# An antibody Fv against the FAD assembly factor SdhE

The starting design is an antibody Fv set against a largely acidic helical face of SdhE from Stappiaceae and a neighbouring loop.

Target sequence: MTAENPNTAVEGPLDPRRKRILFRSTHRGIREMDILLGGFIRQHVASLEDDELDEVEAMLDIPDQELYAWMTGRTQVPAKWDTALFRRILEFRKQQVAG

Starting design: VH: QVQLTESGPGLVAPSQSLSITCTVSGFNITLKIFHWVRQPPGKGLEWLVVIKGNEKEYYNSALKSRLSISKDNSKSQVFLKMNSLQTDDTAMYYCARGFFMGYWGQGTTLTVSS VL: DIELTQSPATLSVTPGDSVSLSCRASQSIGSDLHWYQQKSHESPRLLIKYATQRESGIPSRFSGSGSGTDFTLSINSVETEDFGMYFCQQSEDQPATFGGGTKLEIK

The two are predicted to dock like this:
Amino acid sequence: MTAENPNTAVEGPLDPRRKRILFRSTHRGIREMDILLGGFIRQHVASLEDDELDEVEAMLDIPDQELYAWMTGRTQVPAKWDTALFRRILEFRKQQVAG
Amino acid sequence: QVQLTESGPGLVAPSQSLSITCTVSGFNITLKIFHWVRQPPGKGLEWLVVIKGNEKEYYNSALKSRLSISKDNSKSQVFLKMNSLQTDDTAMYYCARGFFMGYWGQGTTLTVSS
Amino acid sequence: DIELTQSPATLSVTPGDSVSLSCRASQSIGSDLHWYQQKSHESPRLLIKYATQRESGIPSRFSGSGSGTDFTLSINSVETEDFGMYFCQQSEDQPATFGGGTKLEIK
């Protein structure tokens, strides 16, 4: 039921910044990271606000092995990265793993 | 387009408590990151505290026992409280927003004096 | 706490000069170093984030470099609106800390 008249709920054109973030998050080279981070970004990048885009861009500069270790709980998330956005990404991963 | 406006009491006596408010216009603050930073007259910047949107709070370790940060999402306000004020707490107090502190208010002056 | 040491404390230059401002960290902070400008009677303004990334709206004459412990803010061809204070700030560890600042003033 489309209460708002969006027919193909078109993804709409993404601006260049969001396109770059989506590309970087899905082409990291480690399959697990493509699934975890890339999956979240694919689903949410259109709705992230500028502050959240800043955080994601910084997160994408983290070496994959380190970021993966935090996301899987092998090492503790540093205080710097203990943010509402990072927790949303962790929750997204839990939903993917539970399935 | 996003604006941060600090407001506070201006002048307080030693040993009193401070409450400064950062009013945010232009967006929902629920998941946003906010900092408080102060600058004594003629001196550099001192970071005080951050709240990270998931209610995680990290404090300047030297001031932690006297500081607290909170927010009211429905009013788009962020609060700094500081207890046991002394004259060396005299400073300009800024709120700043973002992971990299990209958005700053204009600041509010606090003078602690008898 | 991570200490940031900025040098020099003051740079006196003529508009058109190119300058470099130094920030040195007491321990490695990777690239978690950011630069702010503060003009007289104004709030700080973010110039460079994550050592090298110019914030949107910042003129291209500003650039940042360095990693680890040694960082530089460069201003090519200083303009009159560039005079003021410059601060570095680290976010690698808590508490976040600022350097003492470098004053850029007209010669």

Numbering runs sequentially along each chain rather than by an antibody scheme. All structures and changes in binding are computed, and none has been checked by experiment.

Heavy-chain Lys32 and Arg97 form salt bridges with the target's Glu49 and Asp51, while Phe99 and Phe100 of CDR-H3 lie against the acidic helix. CDR-H2 follows the target loop from Ala79 to Thr83, where light-chain Asp32 pairs with the target's Lys80. Each mutant is compared with the working design, the best so far, and its changes are dropped unless it improves on that design.

## Heavy-chain Phe100→Met

Phe100→Met is predicted to impair binding severely. The CDR-H3 ring rests against the target's Asp54 and Ala58, and with methionine the complex cannot be placed reliably. A flexible chain may be a poor substitute for a flat, rigid face on this helix.

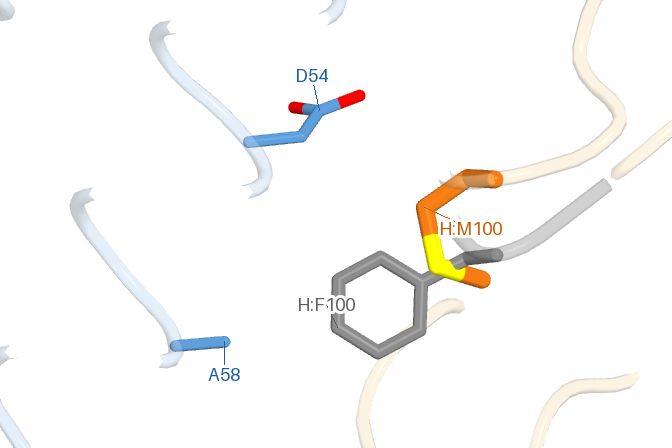
Heavy-chain Phe100→Met beside target Asp54 and Ala58, with the old side chain gray, the new one orange and target residues blue. Dashes in these pictures mark polar contacts in a single prediction; the text follows the consensus of the predictions, so the two can differ.

## Heavy-chain Lys32→Tyr

Lys32→Tyr comes out far behind in the prediction. This CDR-H1 lysine touches the target's Glu49 and Asp51, pairing its charge with Glu49. The mutant has no dependable pose, plausibly because a neutral ring cannot complement the carboxylates.

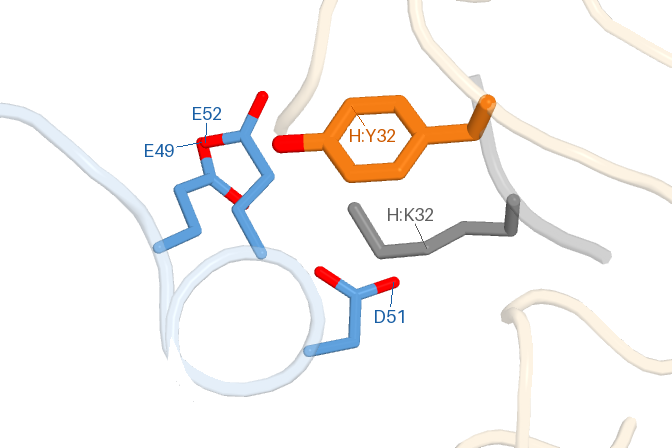
Heavy-chain Lys32→Tyr with target Glu49, Asp51 and Glu52.

## Heavy-chain Lys52→His/Asn54→Lys

Lys52→His/Asn54→Lys is predicted to be harmful. In CDR-H2, Lys52 hydrogen-bonds to the backbone of target Ala79 and Lys80, while Asn54 lies against target Ala84 and Arg87. The mutant's placement is uncertain. Histidine may be too short to reach that backbone, and the new lysine may repel Arg87, but the effects cannot be separated.

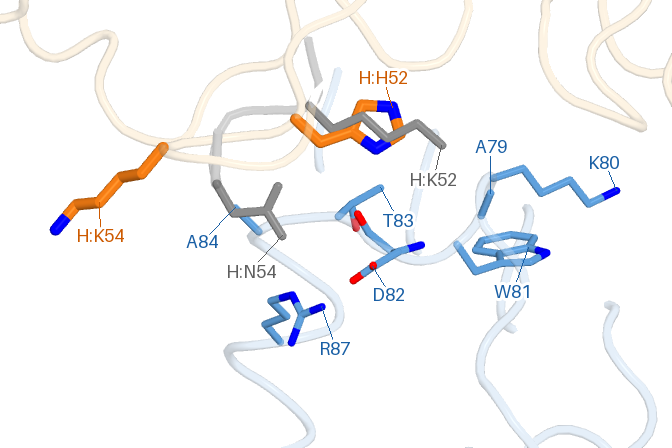
Heavy-chain Lys52→His/Asn54→Lys with target residues Ala79 to Ala84 and Arg87.

## Heavy-chain Phe100→Leu

The prediction for Phe100→Leu is strongly deleterious. The ring against target Asp54 and Ala58 gives way to a branched chain, and no convincing complex emerges. Together with methionine, this suggests that hydrophobicity alone is not enough here.

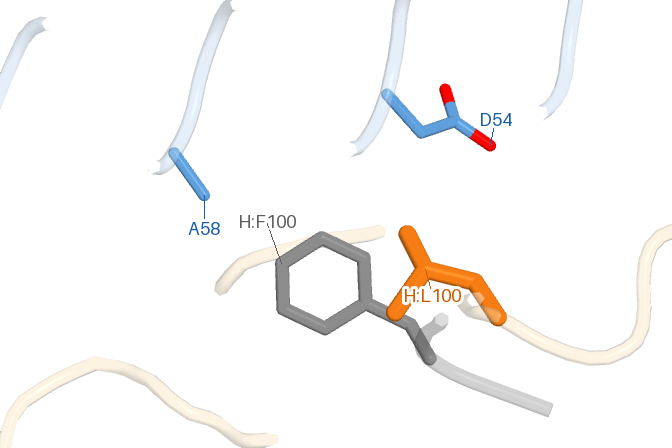
Heavy-chain Phe100→Leu with target Asp54 and Ala58.

## Heavy-chain Lys52→Tyr

Lys52→Tyr is predicted to be very harmful, and the binding mode becomes uncertain. Besides bonding to the target loop's backbone, the lysine lies along target Thr83. A slender chain ending in a charged hydrogen-bond donor probably fits this site as a bulky ring cannot.

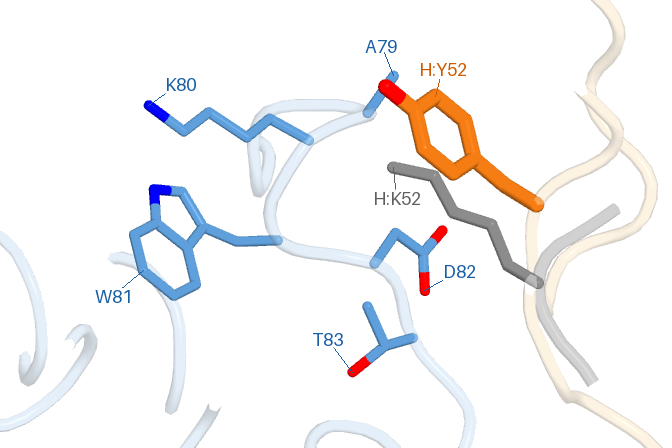
Heavy-chain Lys52→Tyr with the target loop from Ala79 to Thr83.

## Light-chain Ser91→Asn

Ser91→Asn comes out ahead in the prediction and enters the working design. Both serine and asparagine at this CDR-L3 position only graze the target's Lys80, so the contacts do not explain the gain.

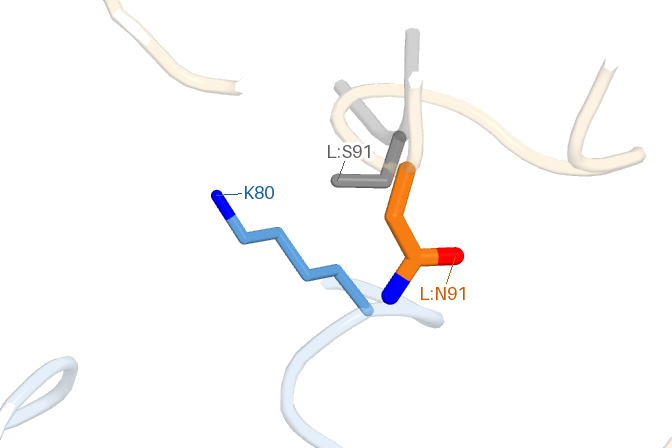
Light-chain Ser91→Asn with target Lys80.

## Heavy-chain Arg97→Asp/light-chain Asn91→Gln

Arg97→Asp/Asn91→Gln is predicted to impair binding greatly. No reliable pose remains. Reversing the charge in CDR-H3 would replace the salt bridge to target Asp51 with repulsion. That seems a likelier cause than lengthening the peripheral light-chain amide, though neither change is tested alone.

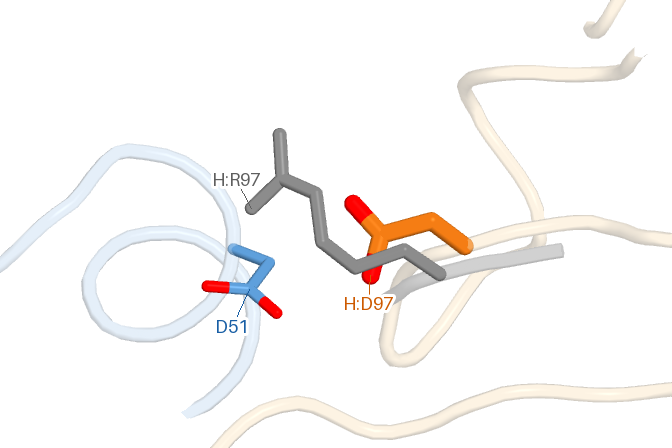
Heavy-chain Arg97→Asp with target Asp51.

## Light-chain Glu92→Tyr

With Glu92→Tyr, the mutant falls far behind in the prediction. The CDR-L3 glutamate forms a salt bridge with the target's Lys80, and the tyrosine version cannot be positioned with confidence. The lysine appears to need a negative partner at this position.

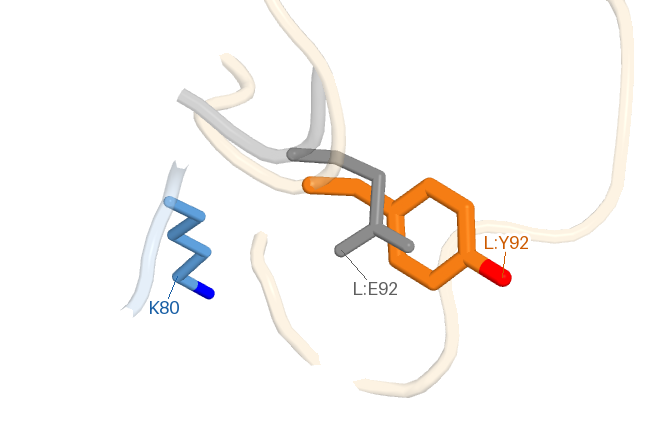
Light-chain Glu92→Tyr with target Lys80.

## Heavy-chain Lys56→Ser

Lys56→Ser is predicted to be beneficial and is carried forward. The CDR-H2 lysine forms a salt bridge with target Asp82 but also lies against target Arg87. Serine reaches Asp82 with a hydrogen bond instead. It probably helps by keeping a polar link while removing a positive charge from beside the arginine.

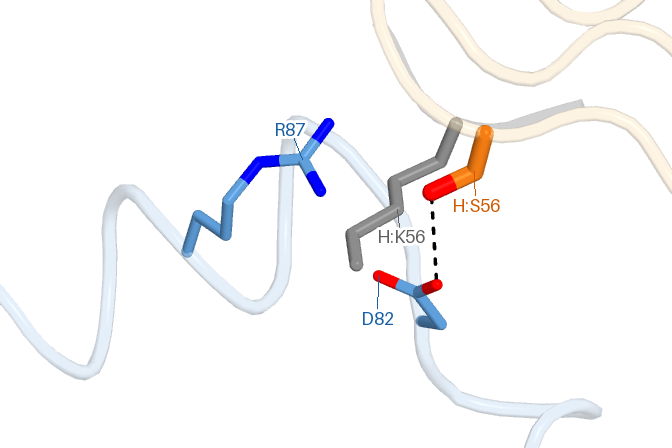
Heavy-chain Lys56→Ser with target Asp82 and Arg87.

## Heavy-chain Ser56→Pro/light-chain Asp32→Gly

Ser56→Pro/Asp32→Gly is predicted to be highly deleterious. Proline cannot donate the serine's hydrogen bond to target Asp82, and glycine in CDR-L1 cannot keep the salt bridge to target Lys80. Both may also disturb their loops. The pose becomes unreliable, and either change could be responsible.

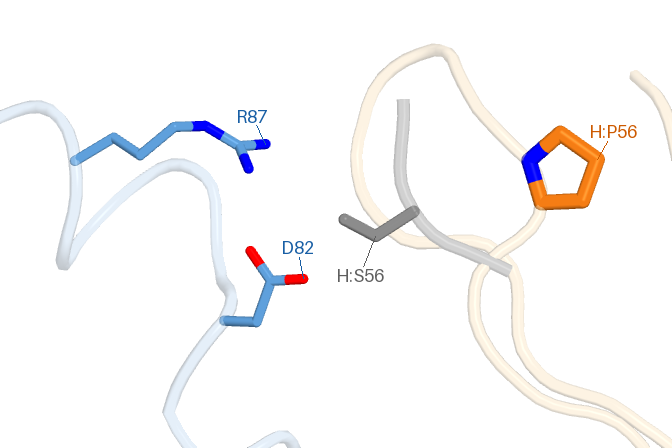
Heavy-chain Ser56→Pro, laid onto the earlier design's pose, with target Asp82 and Arg87.

## Heavy-chain Glu55→Ile/Tyr58→Leu

Glu55→Ile/Tyr58→Leu is predicted to be neutral and is not retained. Isoleucine exchanges a salt bridge with target Arg87 for close contact with Thr83, Ala84 and Arg87. Leucine loses the tyrosine's contacts with target Ala79 and Asp82, including a hydrogen bond, and heavy-chain Ser56 loses its own bond to Asp82. New packing may offset the polar losses in CDR-H2.

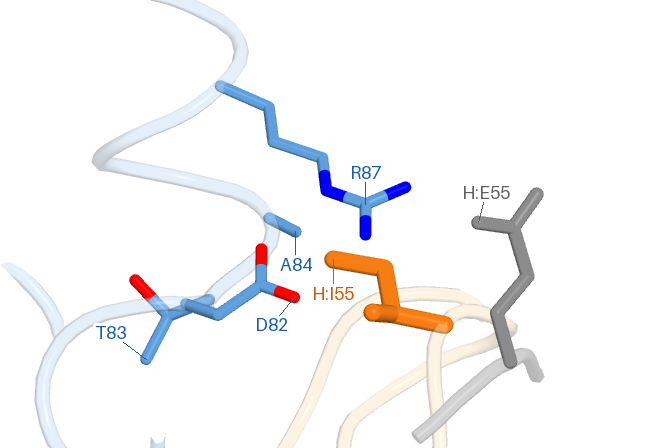
Heavy-chain Glu55→Ile with target Asp82, Thr83, Ala84 and Arg87.

## Heavy-chain Lys32→Arg/Asn54→Glu

Lys32→Arg/Asn54→Glu is predicted to improve binding, and both changes join the working design. Whereas lysine pairs with target Glu49, arginine rests against it and forms salt bridges with Asp51 and Glu52. Its broad guanidinium group seems suited to clustered acids.

Heavy-chain Asn54 has no persistent contact by this stage, but its glutamate replacement makes a backbone hydrogen bond with target Arg87. Heavy-chain Ser56 also gains a bond to the backbone of target Asp82. The credit belongs to the pair of changes.

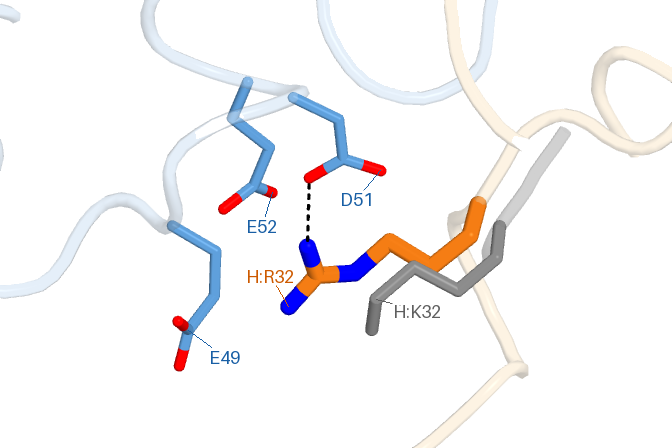
Heavy-chain Lys32→Arg with target Glu49, Asp51 and Glu52.

## Heavy-chain Phe100→Ala

Phe100→Ala comes out behind in the prediction. Alanine loses target Ala58 and only brushes Asp54, while light-chain Tyr50 loses a hydrogen bond to target Lys80. The setback is milder than with methionine or leucine, albeit in a different working design, so lost bulk is unlikely to be the whole explanation.

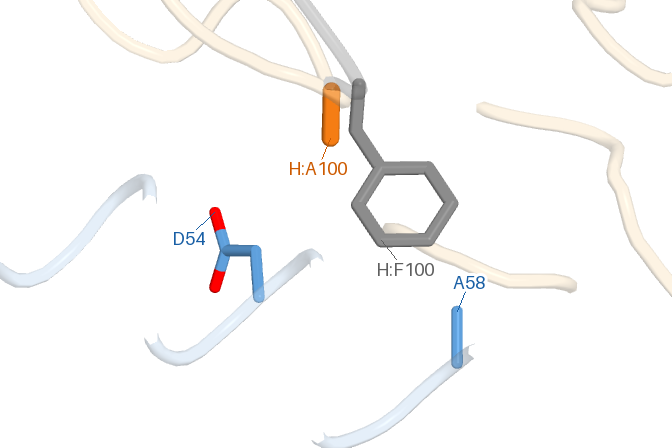
Heavy-chain Phe100→Ala with target Asp54 and Ala58.

## Light-chain Asp32→Lys

Asp32→Lys is predicted to do great harm. The salt bridge to target Lys80 becomes a close meeting of positive charges, the probable cause. Light-chain Asn91 gains a backbone hydrogen bond with Lys80, but light-chain Tyr50 loses its bond to that residue and Gln94 leaves target Ala79.

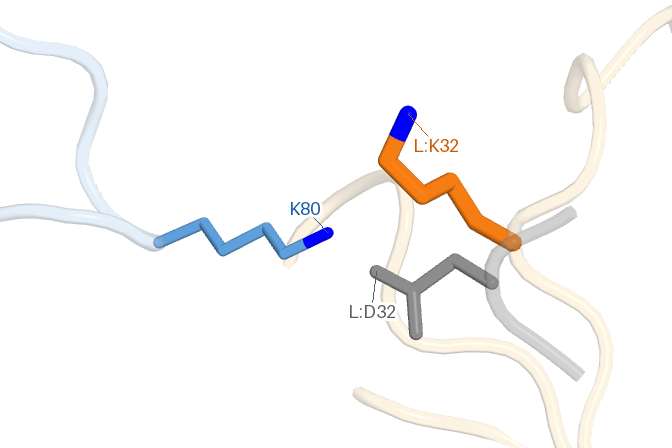
Light-chain Asp32→Lys with target Lys80.

## Heavy-chain Ile33→Tyr

In the prediction, Ile33→Tyr impairs binding sharply. The CDR-H1 isoleucine sits against target Thr83, and the mutant yields no trustworthy pose. There may be too little room for the larger ring.

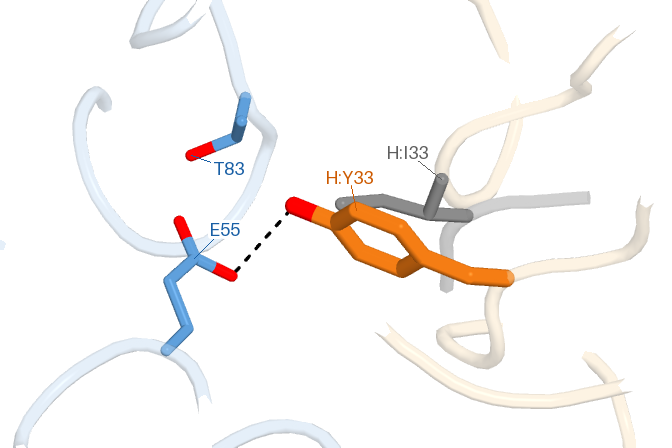
Heavy-chain Ile33→Tyr with target Glu55 and Thr83.

## Heavy-chain Lys52→Arg/light-chain Tyr50→Val

Lys52→Arg/Tyr50→Val is predicted to be harmless but no better, and is set aside. Arginine keeps the hydrogen bonds to the backbone of target Ala79 and Lys80, though the main-chain bond with Ala84 is lost. This fits a preference for a long, positive donor here.

Valine in CDR-L2 gives up the tyrosine's contacts with target Ala58 and Lys80. Heavy-chain Phe99 gains contact with target Thr83 as Ile33 loses it, and light-chain Gln94 leaves target Ala79. Opposing effects may cancel.

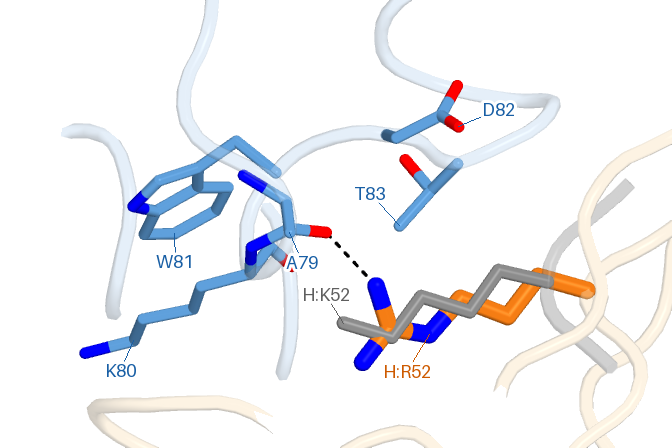
Heavy-chain Lys52→Arg with the target loop from Ala79 to Thr83.

## Heavy-chain Leu31→Asp/light-chain Asp32→Phe

Leu31→Asp/Asp32→Phe is predicted to be helpful and becomes the working design. The new CDR-H1 aspartate touches target Ala84, as leucine did. The light-chain phenylalanine gives up the salt bridge to target Lys80 but nestles against Ala58, Lys80 and Trp81.

Light-chain Tyr50 shifts its hydrogen bond from target Lys80 to Asp61, and heavy-chain Phe99 loses contact with Lys80. Heavy-chain Phe27 now meets target Glu49, and light-chain Lys49 settles against target Asp54. The ring plausibly repays the lost ion pair with nonpolar packing that glycine and lysine would not match, although its contribution is not isolated.

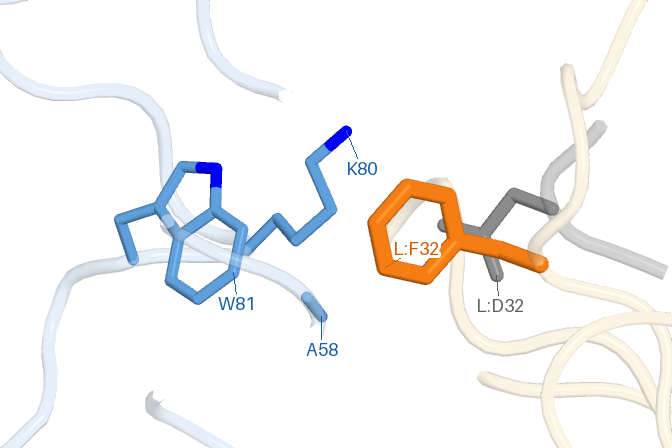
Light-chain Asp32→Phe with target Ala58, Lys80 and Trp81.

## Heavy-chain Thr30→Ile

Thr30→Ile is neutral in the prediction and is not adopted. Neither side chain at this CDR-H1 position makes lasting contact with the target, which probably explains the indifference.

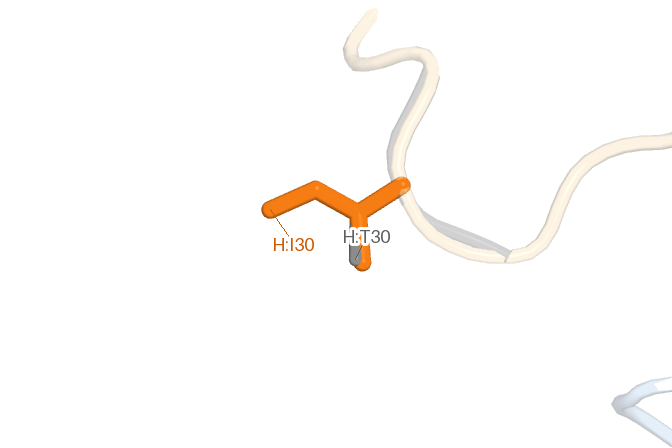
Heavy-chain Thr30→Ile, with no target residue close enough to be drawn.

## The final design

The best design combines heavy-chain Leu31→Asp/Lys32→Arg/Asn54→Glu/Lys56→Ser with light-chain Asp32→Phe/Ser91→Asn. It comes out far ahead of the start in the prediction, with a confidently modelled interface.

Final design: VH: QVQLTESGPGLVAPSQSLSITCTVSGFNITDRIFHWVRQPPGKGLEWLVVIKGEESEYYNSALKSRLSISKDNSKSQVFLKMNSLQTDDTAMYYCARGFFMGYWGQGTTLTVSS VL: DIELTQSPATLSVTPGDSVSLSCRASQSIGSFLHWYQQKSHESPRLLIKYATQRESGIPSRFSGSGSGTDFTLSINSVETEDFGMYFCQQNEDQPATFGGGTKLEIK

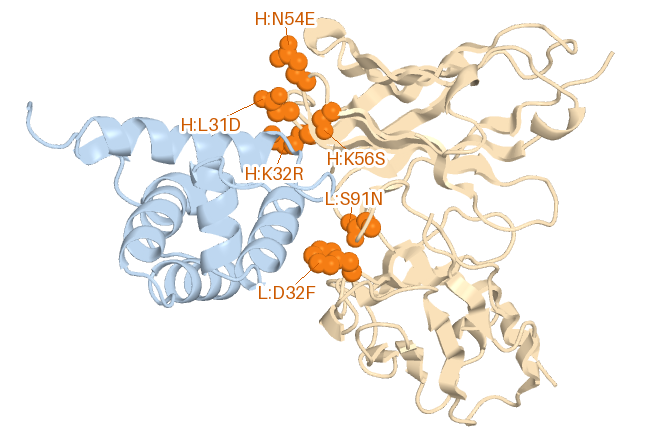
The final complex, with the target pale blue, the binder pale orange and side chains that differ from the start as orange spheres.

## What SdhE wants from a binder

At the target's acidic patch, the predictions favor positive side chains: heavy-chain Arg32, which finally pairs with Glu52, and Arg97 opposite Asp51. Along the helix they favor heavy-chain Phe100 against target Asp54, with Phe99 beside it on target Glu55 and Trp81.

At the target loop, they favor a long, positive donor at heavy-chain 52 for the backbone, compact isoleucine at heavy-chain 33, and a small hydroxyl at heavy-chain 56 for Asp82. Around target Lys80, the preferred arrangement is a charge partner, light-chain Glu92, with a packing partner, light-chain Phe32, and Asn91 nearby. Support for Arg32, Glu54 and Asp31 in the heavy chain and Phe32 in the light chain comes only from paired changes.

The predictions argue against positive charge beside the target's Lys80 or Arg87, an acid facing its Asp51, and aliphatic replacements for heavy-chain Phe100. They also disfavor tyrosine at heavy-chain 32, 33 or 52 and at light-chain 92.